Biochemist: The target is human Anosmin-1, a fibronectin type-III domain: PTRPLEVGAPFYQDGQLQVKVYWKKTEDPTVNRYHVRWFPEACAHNRTTGSEASSGMTHENYIILQDLSFSCKYKVTVQPIRPKSHSKAEAVFFTTPPC

The starting nanobody, numbered sequentially along the chain, is: QVQLQESGGGLVAAGGSLRLSCAASGNTRGLNYMGWYRQAPGKERELVASILNGVRIEYADSVKGRFTISRDNAKNTVYLAMASLKPEDTAVYYCAADRLLLLGNISLADVRPAYWGQGTQVTVSS

Folding the sequences together gives this model.
Amino acid sequence: PTRPLEVGAPFYQDGQLQVKVYWKKTEDPTVNRYHVRWFPEACAHNRTTGSEASSGMTHENYIILQDLSFSCKYKVTVQPIRPKSHSKAEAVFFTTPPC
Amino acid sequence: QVQLQESGGGLVAAGGSLRLSCAASGNTRGLNYMGWYRQAPGKERELVASILNGVRIEYADSVKGRFTISRDNAKNTVYLAMASLKPEDTAVYYCAADRLLLLGNISLADVRPAYWGQGTQVTVSS
């Protein structure tokens, strides 16, 4: 079975709210990177402007999400990338603290 | 809800020049990646030129020295100046964009942008 994504506690650094998302690297040696997407699904105040999806790419088994809004529930997906086929993305949710 | 609109395509003689434009509209806050891709008949779509954070630029080897990408952040518009055009440059050219974070040494050719335009035809006659 696929190892689930894990999410660290939100923290404030460099003037931004940030979250580390991490996972176990896949066993498939043809995977050469991971495609990450995240977006706020719901926010306490409202679903305001600038809440569209962001993307990330990494060779590592983690990424530190940046430019996060306070008091929002985020969905994060991570997809292993292979040269000639697509893997299923795994998803995880987390909620950011109030300001 | 980002929309990309290309313009500037057309028919041009070999050796000629064209300038493509792509305006981004909608929720454009944080769009830091814009690029041009092309797809010739029967071929896979390929990166032509891309720009990240206004400073990191990559070109396909086949267009280096002939094509120049630039971006006007105030207008959320990316341009592709194409010079010394060859018949093999004939393709549909697509604008693409994303809100992108890279960790590690990842080529911009490996990016899979979230937003795409409808494409503009460029035809170079011999």
């Amino acid at each position: 079975p696929t190892r689930p994504l894990e999410v660290g506690a939100p923290f404030y650094q460099d003037g931004q709210l940030q979250v580390k998302v991490y996972w176990k690297k896949t066993e498939d040696p043809t995977v050469n990177r991971y495609h990450v997407r995240w977006f706020p699904e719901a926010c306490a105040h409202n679903r305001t402007t600038g809440s569209e999806a962001s993307s990330g790419m990494t060779h590592e088994n983690y990424i530190i999400l940046q430019d996060l809004s306070f008091s929002c529930k985020y969905k994060v997906t991570v997809q292993p990338i292979r040269p000639k086929s697509h893997s299923k993305a795994e998803a995880v949710f987390f909620t950011t603290p109030p300001c | 809800q980002v929309q990309l609109q290309e313009s500037g395509g057309g028919l041009v003689a070999a050796g000629g020049s064209l300038r493509l434009s792509c305006a981004a509209s909608g929720n454009t806050r944080g769009l830091n990646y814009m690029g041009w891709y092309r797809q010739a008949p029967g071929k896979e779509r390929e990166l032509v030129a891309s720009i990240l954070n206004g400073v990191r630029i990559e070109y396909a080897d086949s267009v280096k020295g002939r094509f120049t990408i630039s971006r006007d952040n105030a207008k959320n518009t990316v341009y592709l100046a194409m010079a010394s055009l060859k018949p093999e440059d004939t393709a549909v050219y697509y604008c693409a964009a994303d809100r992108l974070l890279l960790l590690g040494n990842i080529s911009l050719a490996d990016v899979r942008p979230a937003y795409w335009g409808q494409g503009t035809q460029v035809t170079v006659s011999s």

All structures and effects on binding here are a model's predictions, not measurements.

Biochemist: The binder's D110, in CDR3, packs against the target's R33. Would D110N tighten or loosen the grip?

Structural biologist: Loosen it greatly, by prediction. No reliable pose emerges. The mutation removes a negative charge beside an arginine, but that one contact doesn't explain so steep a fall.

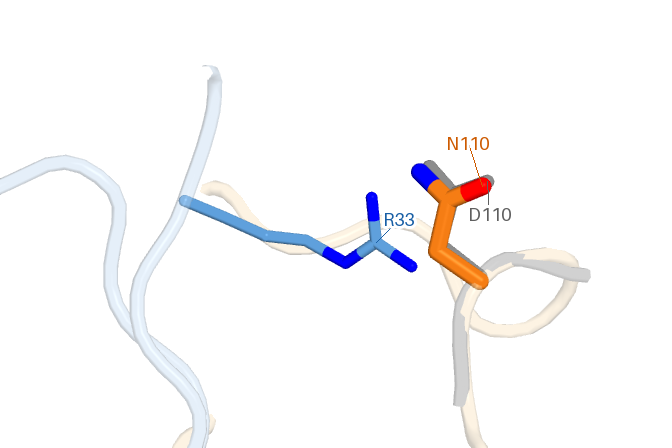
D110N overlaid on the earlier pose near R33, with the old side chain gray, the new one orange and target residues blue. Throughout, dashed lines are the polar contacts of just the one model drawn; only those that persist from model to model count as bonds in the text.

Biochemist: In CDR3, L102 rests on the target's M57, while P113 has no steady contact. Does L102Y with P113I raise, lower or preserve binding?

Structural biologist: It lowers predicted binding sharply, leaving no trustworthy pose. A bulky ring or the loss of proline's rigidity could disturb the loop; this step can't separate them.

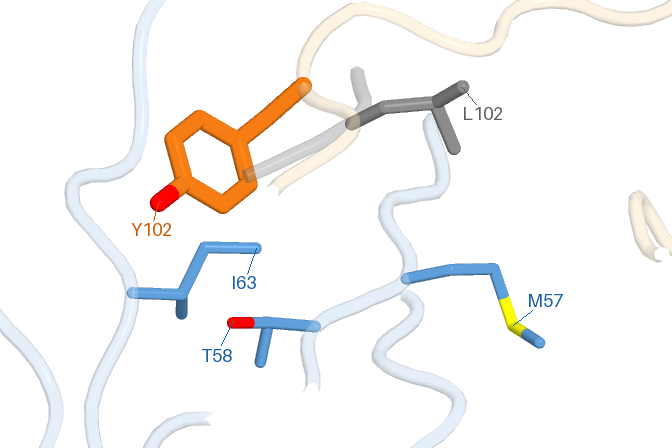
L102Y with target residues M57, T58 and I63.

Biochemist: So if I introduce just L102I at that M57 contact, does binding go down?

Structural biologist: Yes, it is predicted to drop. Isoleucine only grazes M57. It branches closer to the backbone than leucine, which may suit this spot less well.

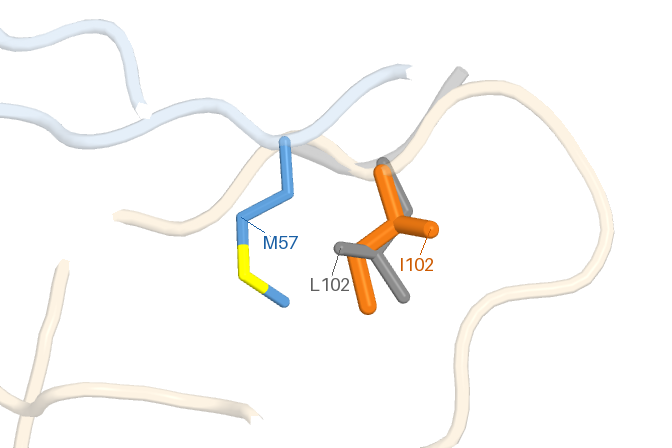
L102I beside the target's M57.

Biochemist: R99 in CDR3 hydrogen-bonds to the target's A53 backbone, packs on S54 and pairs backbones with S55. Does R99A tend to improve or spoil binding?

Structural biologist: It spoils it badly in the model, which finds no convincing pose. Alanine presumably lacks the reach and hydrogen-bond donors to hold this stretch.

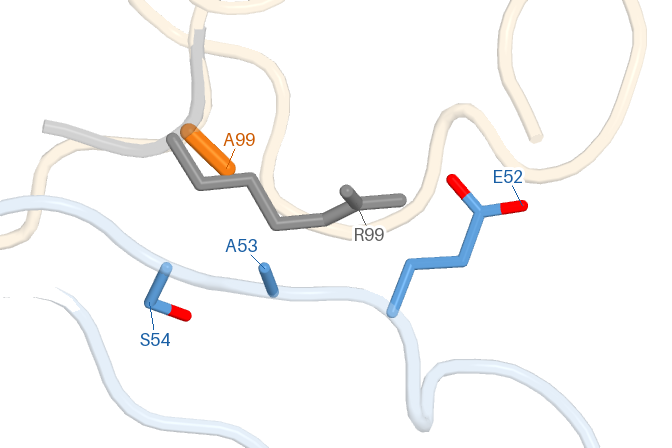
R99A overlaid on the earlier pose, with target residues E52, A53 and S54.

Biochemist: R29 in CDR1 just brushes the target's D67. What's your verdict on R29N?

Structural biologist: Unfavourable; predicted binding goes down. N29 makes no steady contact, and the binder's R99 loses its bond to A53. Attraction between arginine and the acidic D67 may help position the binder.

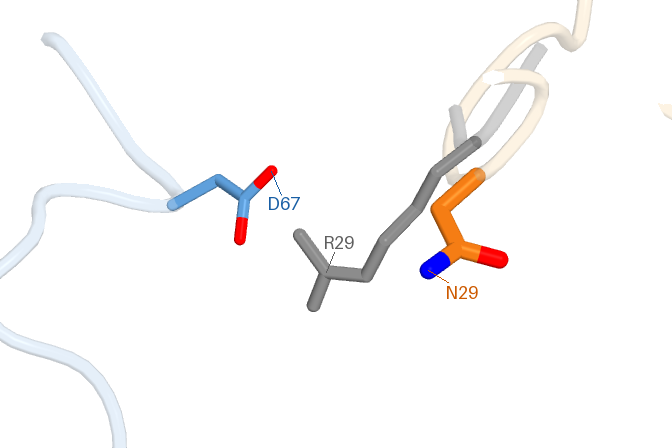
R29N near the target's D67.

Biochemist: Back to R99, lying along the target's A53 to S55. Would R99Y tighten or loosen the grip?

Structural biologist: The prediction is a much looser grip, with no dependable pose. Bulk alone seems insufficient: a rigid ring can't mimic arginine's flexible, positively charged arm.

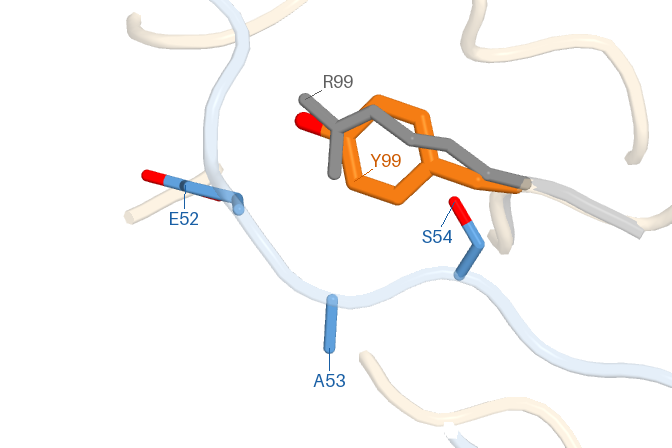
R99Y overlaid on the earlier pose, with target residues E52, A53 and S54.

Biochemist: D98 in CDR3 hydrogen-bonds to the target's S55. Does D98Y raise, lower or preserve binding?

Structural biologist: It lowers computed binding steeply, and the binder finds no clear placement. Tyrosine probably forfeits the short hydrogen bond and crowds the site.

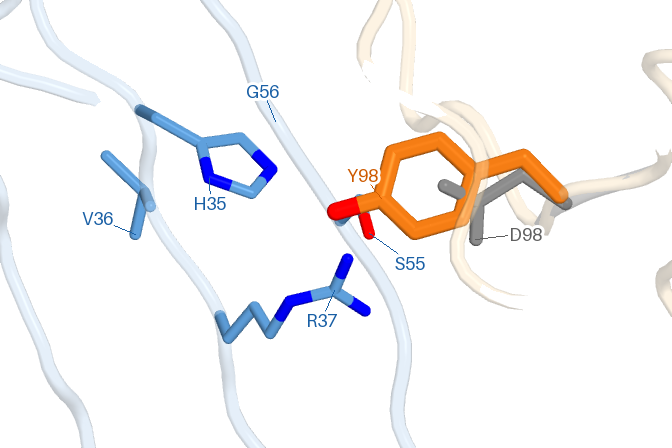
D98Y overlaid on the earlier pose, with target residues H35, R37 and S55.

Biochemist: L103 in CDR3 pairs backbones with the target's M57 and packs on T58, E60 and Y62. If I combine L103Y with D98A, at the S55 contact, does binding go down?

Structural biologist: Yes, the model has it dropping. Y103 keeps the pairing, trades E60 for I63 and bonds to the I64 backbone, while the binder's R112 gains a bond to Q79. A98 loses hold of S55, which may outweigh those gains, though neither mutation is isolated.

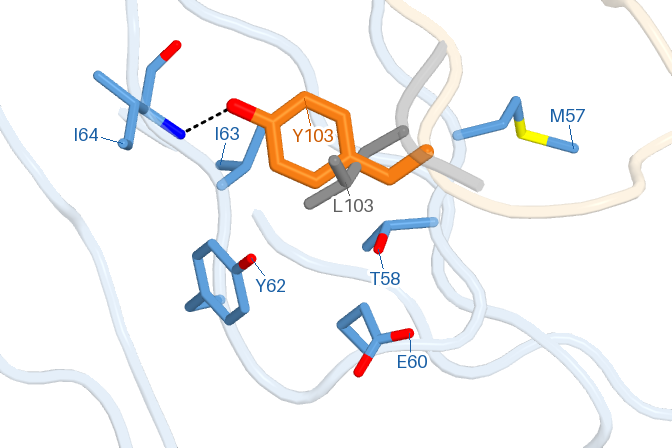
L103Y with target residues M57, T58, E60, Y62, I63 and I64.

Biochemist: L101 in CDR3 packs on the target's W38, I63 and Q66 and pairs backbones with S55 and M57. Does L101I improve or spoil binding?

Structural biologist: It improves predicted binding and replaces the starting design as the current lead. I101 gives up I63 but keeps the rest. New backbone hydrogen bonds link the binder's Q1 to S51 and its L103 to H59. Isoleucine favours extended strands, so it may steady the pairing.

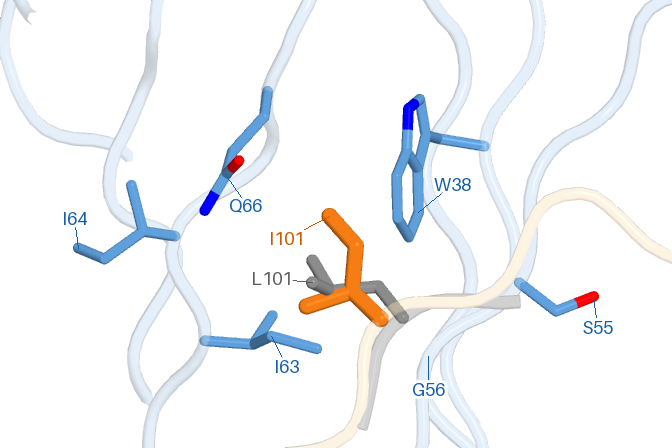
L101I with target residues W38, S55, I63 and Q66.

Biochemist: R56 in the binder's CDR2 has no steady contact, and V111 in CDR3 skims the target's M57. Your verdict on R56K with V111T?

Structural biologist: Favourable; computed binding goes up, and both join the current lead. K56 still has no steady contact, and T111 still skims M57. The binder's D110 gains a backbone hydrogen bond with R33, while L102 comes off M57. The loop may settle differently, but I can't credit either mutation alone.

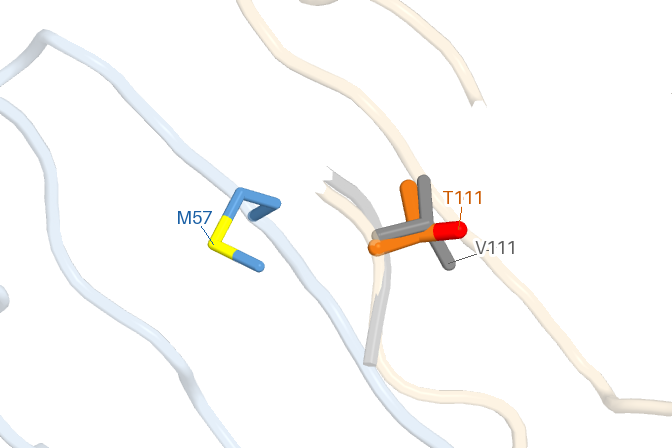
V111T beside the target's M57.

Biochemist: A114 in CDR3 makes no lasting contact with the target. Would A114L tighten or loosen the grip?

Structural biologist: Tighten it, the model says, so the current lead takes it on. L114 packs against the target's R37, though the binder's Q1 stops packing on S51. Leucine likely reaches the nonpolar stem of that arginine where alanine falls short.

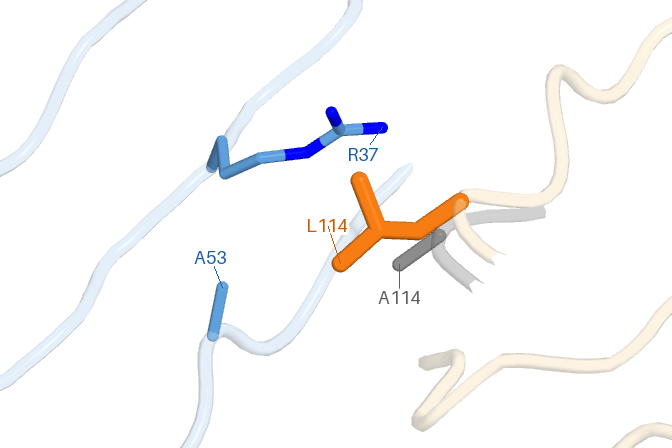
A114L with target residues R37 and A53.

Biochemist: R99 now packs on the target's E52 as well as holding A53 to S55. Does R99T raise, lower or preserve binding?

Structural biologist: It lowers predicted binding drastically, with no credible pose. Threonine is polar but short and uncharged. As with alanine and tyrosine, the likely loss is arginine's long reach to the A53 backbone, beside the acidic E52.

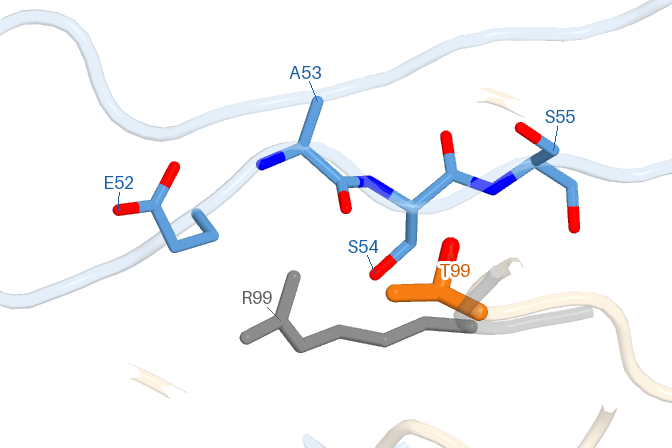
R99T overlaid on the earlier pose, with target residues E52 to S55.

Biochemist: L100 in CDR3 packs against the target's S55. If I introduce L100K, does binding go down?

Structural biologist: Yes, it is expected to plunge, and the pose becomes uncertain. A charge may be hard to accommodate so close to the paired backbones.

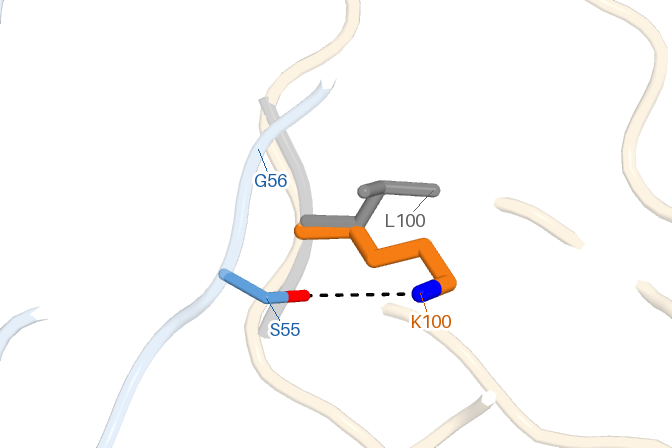
L100K with target residues S55 and G56.

Biochemist: L103 pairs with the target's M57 and H59 and packs on T58, E60 and Y62; D110 holds R33. Does L103H with D110Y improve or spoil binding?

Structural biologist: It seems to do neither in the prediction, so the current lead stays. H103 keeps both pairings and trades E60 for I63 and I64. Y110 loses the backbone bond but packs on R33 and M57. The binder's N27 also gains a bond to E52, L100 reaches M57, and I101 regains I63. Gains and losses may cancel, and a negative charge at 110 appears dispensable in this setting.

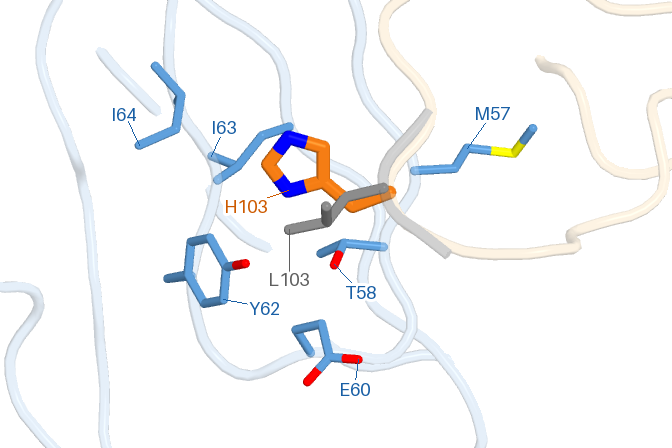
L103H with target residues M57, T58, E60, Y62, I63 and I64.

Biochemist: I106 in CDR3 packs on the target's M57, T58 and H59, which L103 also touches. What's your verdict on L103V with I106Y?

Structural biologist: Very unfavourable; modelled binding falls a long way. V103 keeps only the M57 pairing and T58 packing. Y106 packs on R33, M57 and T58 and bonds to the T58 and H59 backbone, while the binder's L102 and D110 pick up M57. Valine may be too short, or tyrosine may displace the loop; either could be responsible.

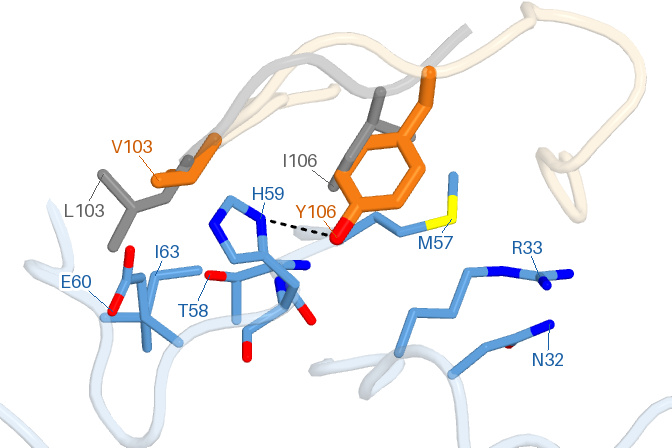
L103V and I106Y with target residues R33, M57, T58, H59 and E60.

Biochemist: Returning to L100, against the target's S55, would L100F tighten or loosen the grip?

Structural biologist: Loosen it a great deal, according to the model. F100 spreads over S55, G56 and M57, but the binder's D110 loses its backbone bond with R33. The ring may push the loop out of place. Together with lysine, this suggests the site prefers a nonpolar side chain of leucine's size.

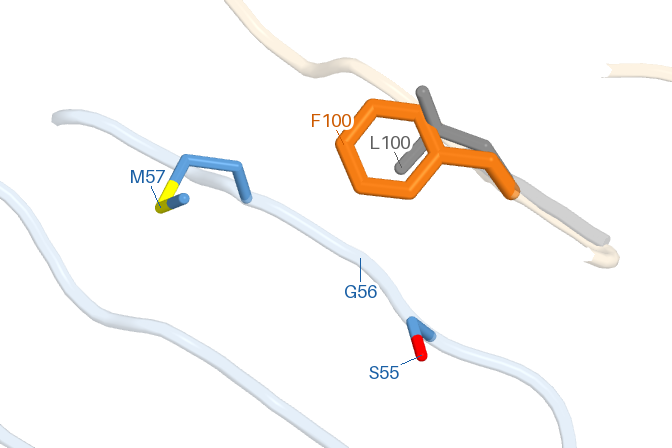
L100F with target residues S55, G56 and M57.

Biochemist: Which design comes out best overall?

Structural biologist: The one carrying R56K, L101I, V111T and A114L. It is predicted to bind far better than the start, with a confidently modelled interface: QVQLQESGGGLVAAGGSLRLSCAASGNTRGLNYMGWYRQAPGKERELVASILNGVKIEYADSVKGRFTISRDNAKNTVYLAMASLKPEDTAVYYCAADRLILLGNISLADTRPLYWGQGTQVTVSS

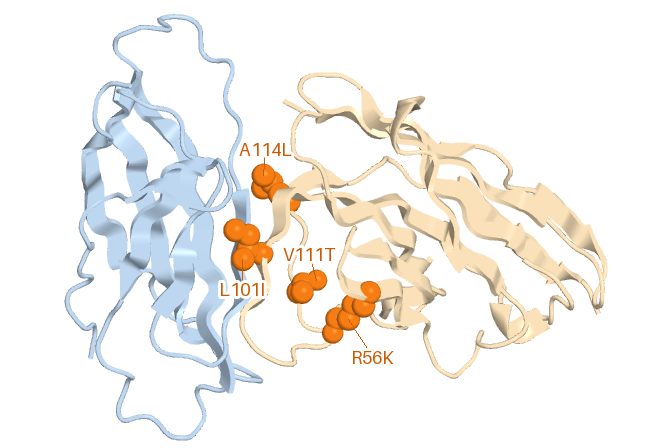
The final complex, with the target pale blue, the binder pale orange and side chains that differ from the start as orange spheres.

Biochemist: So what does this target want from a binder?

Structural biologist: The predictions favour an extended CDR3 whose residues 99, 101 and 103 pair backbones with the target's S55, M57 and H59. Along it, they favour aspartate at 98 to bond with S55, arginine at 99 reaching A53, leucine at 100 and 102, and isoleucine at 101 against W38 and Q66. Position 103 seems to need enough length to reach Y62, while I106 covers M57 to H59.

Around that core, the binder's D110 meets R33, R112 bonds to R37 and Q79, and leucine at 114 adds packing on R37. In CDR1, R29 forms a salt bridge with D67. K56 and T111 are supported only as a pair.

The predictions argue against replacing D98 or R99, putting a charge or ring at 100, asparagine at 29 or 110, and combining valine at 103 with tyrosine at 106. Extra contacts alone are no guarantee of better predicted binding; the favoured mutations leave the backbone pairing intact.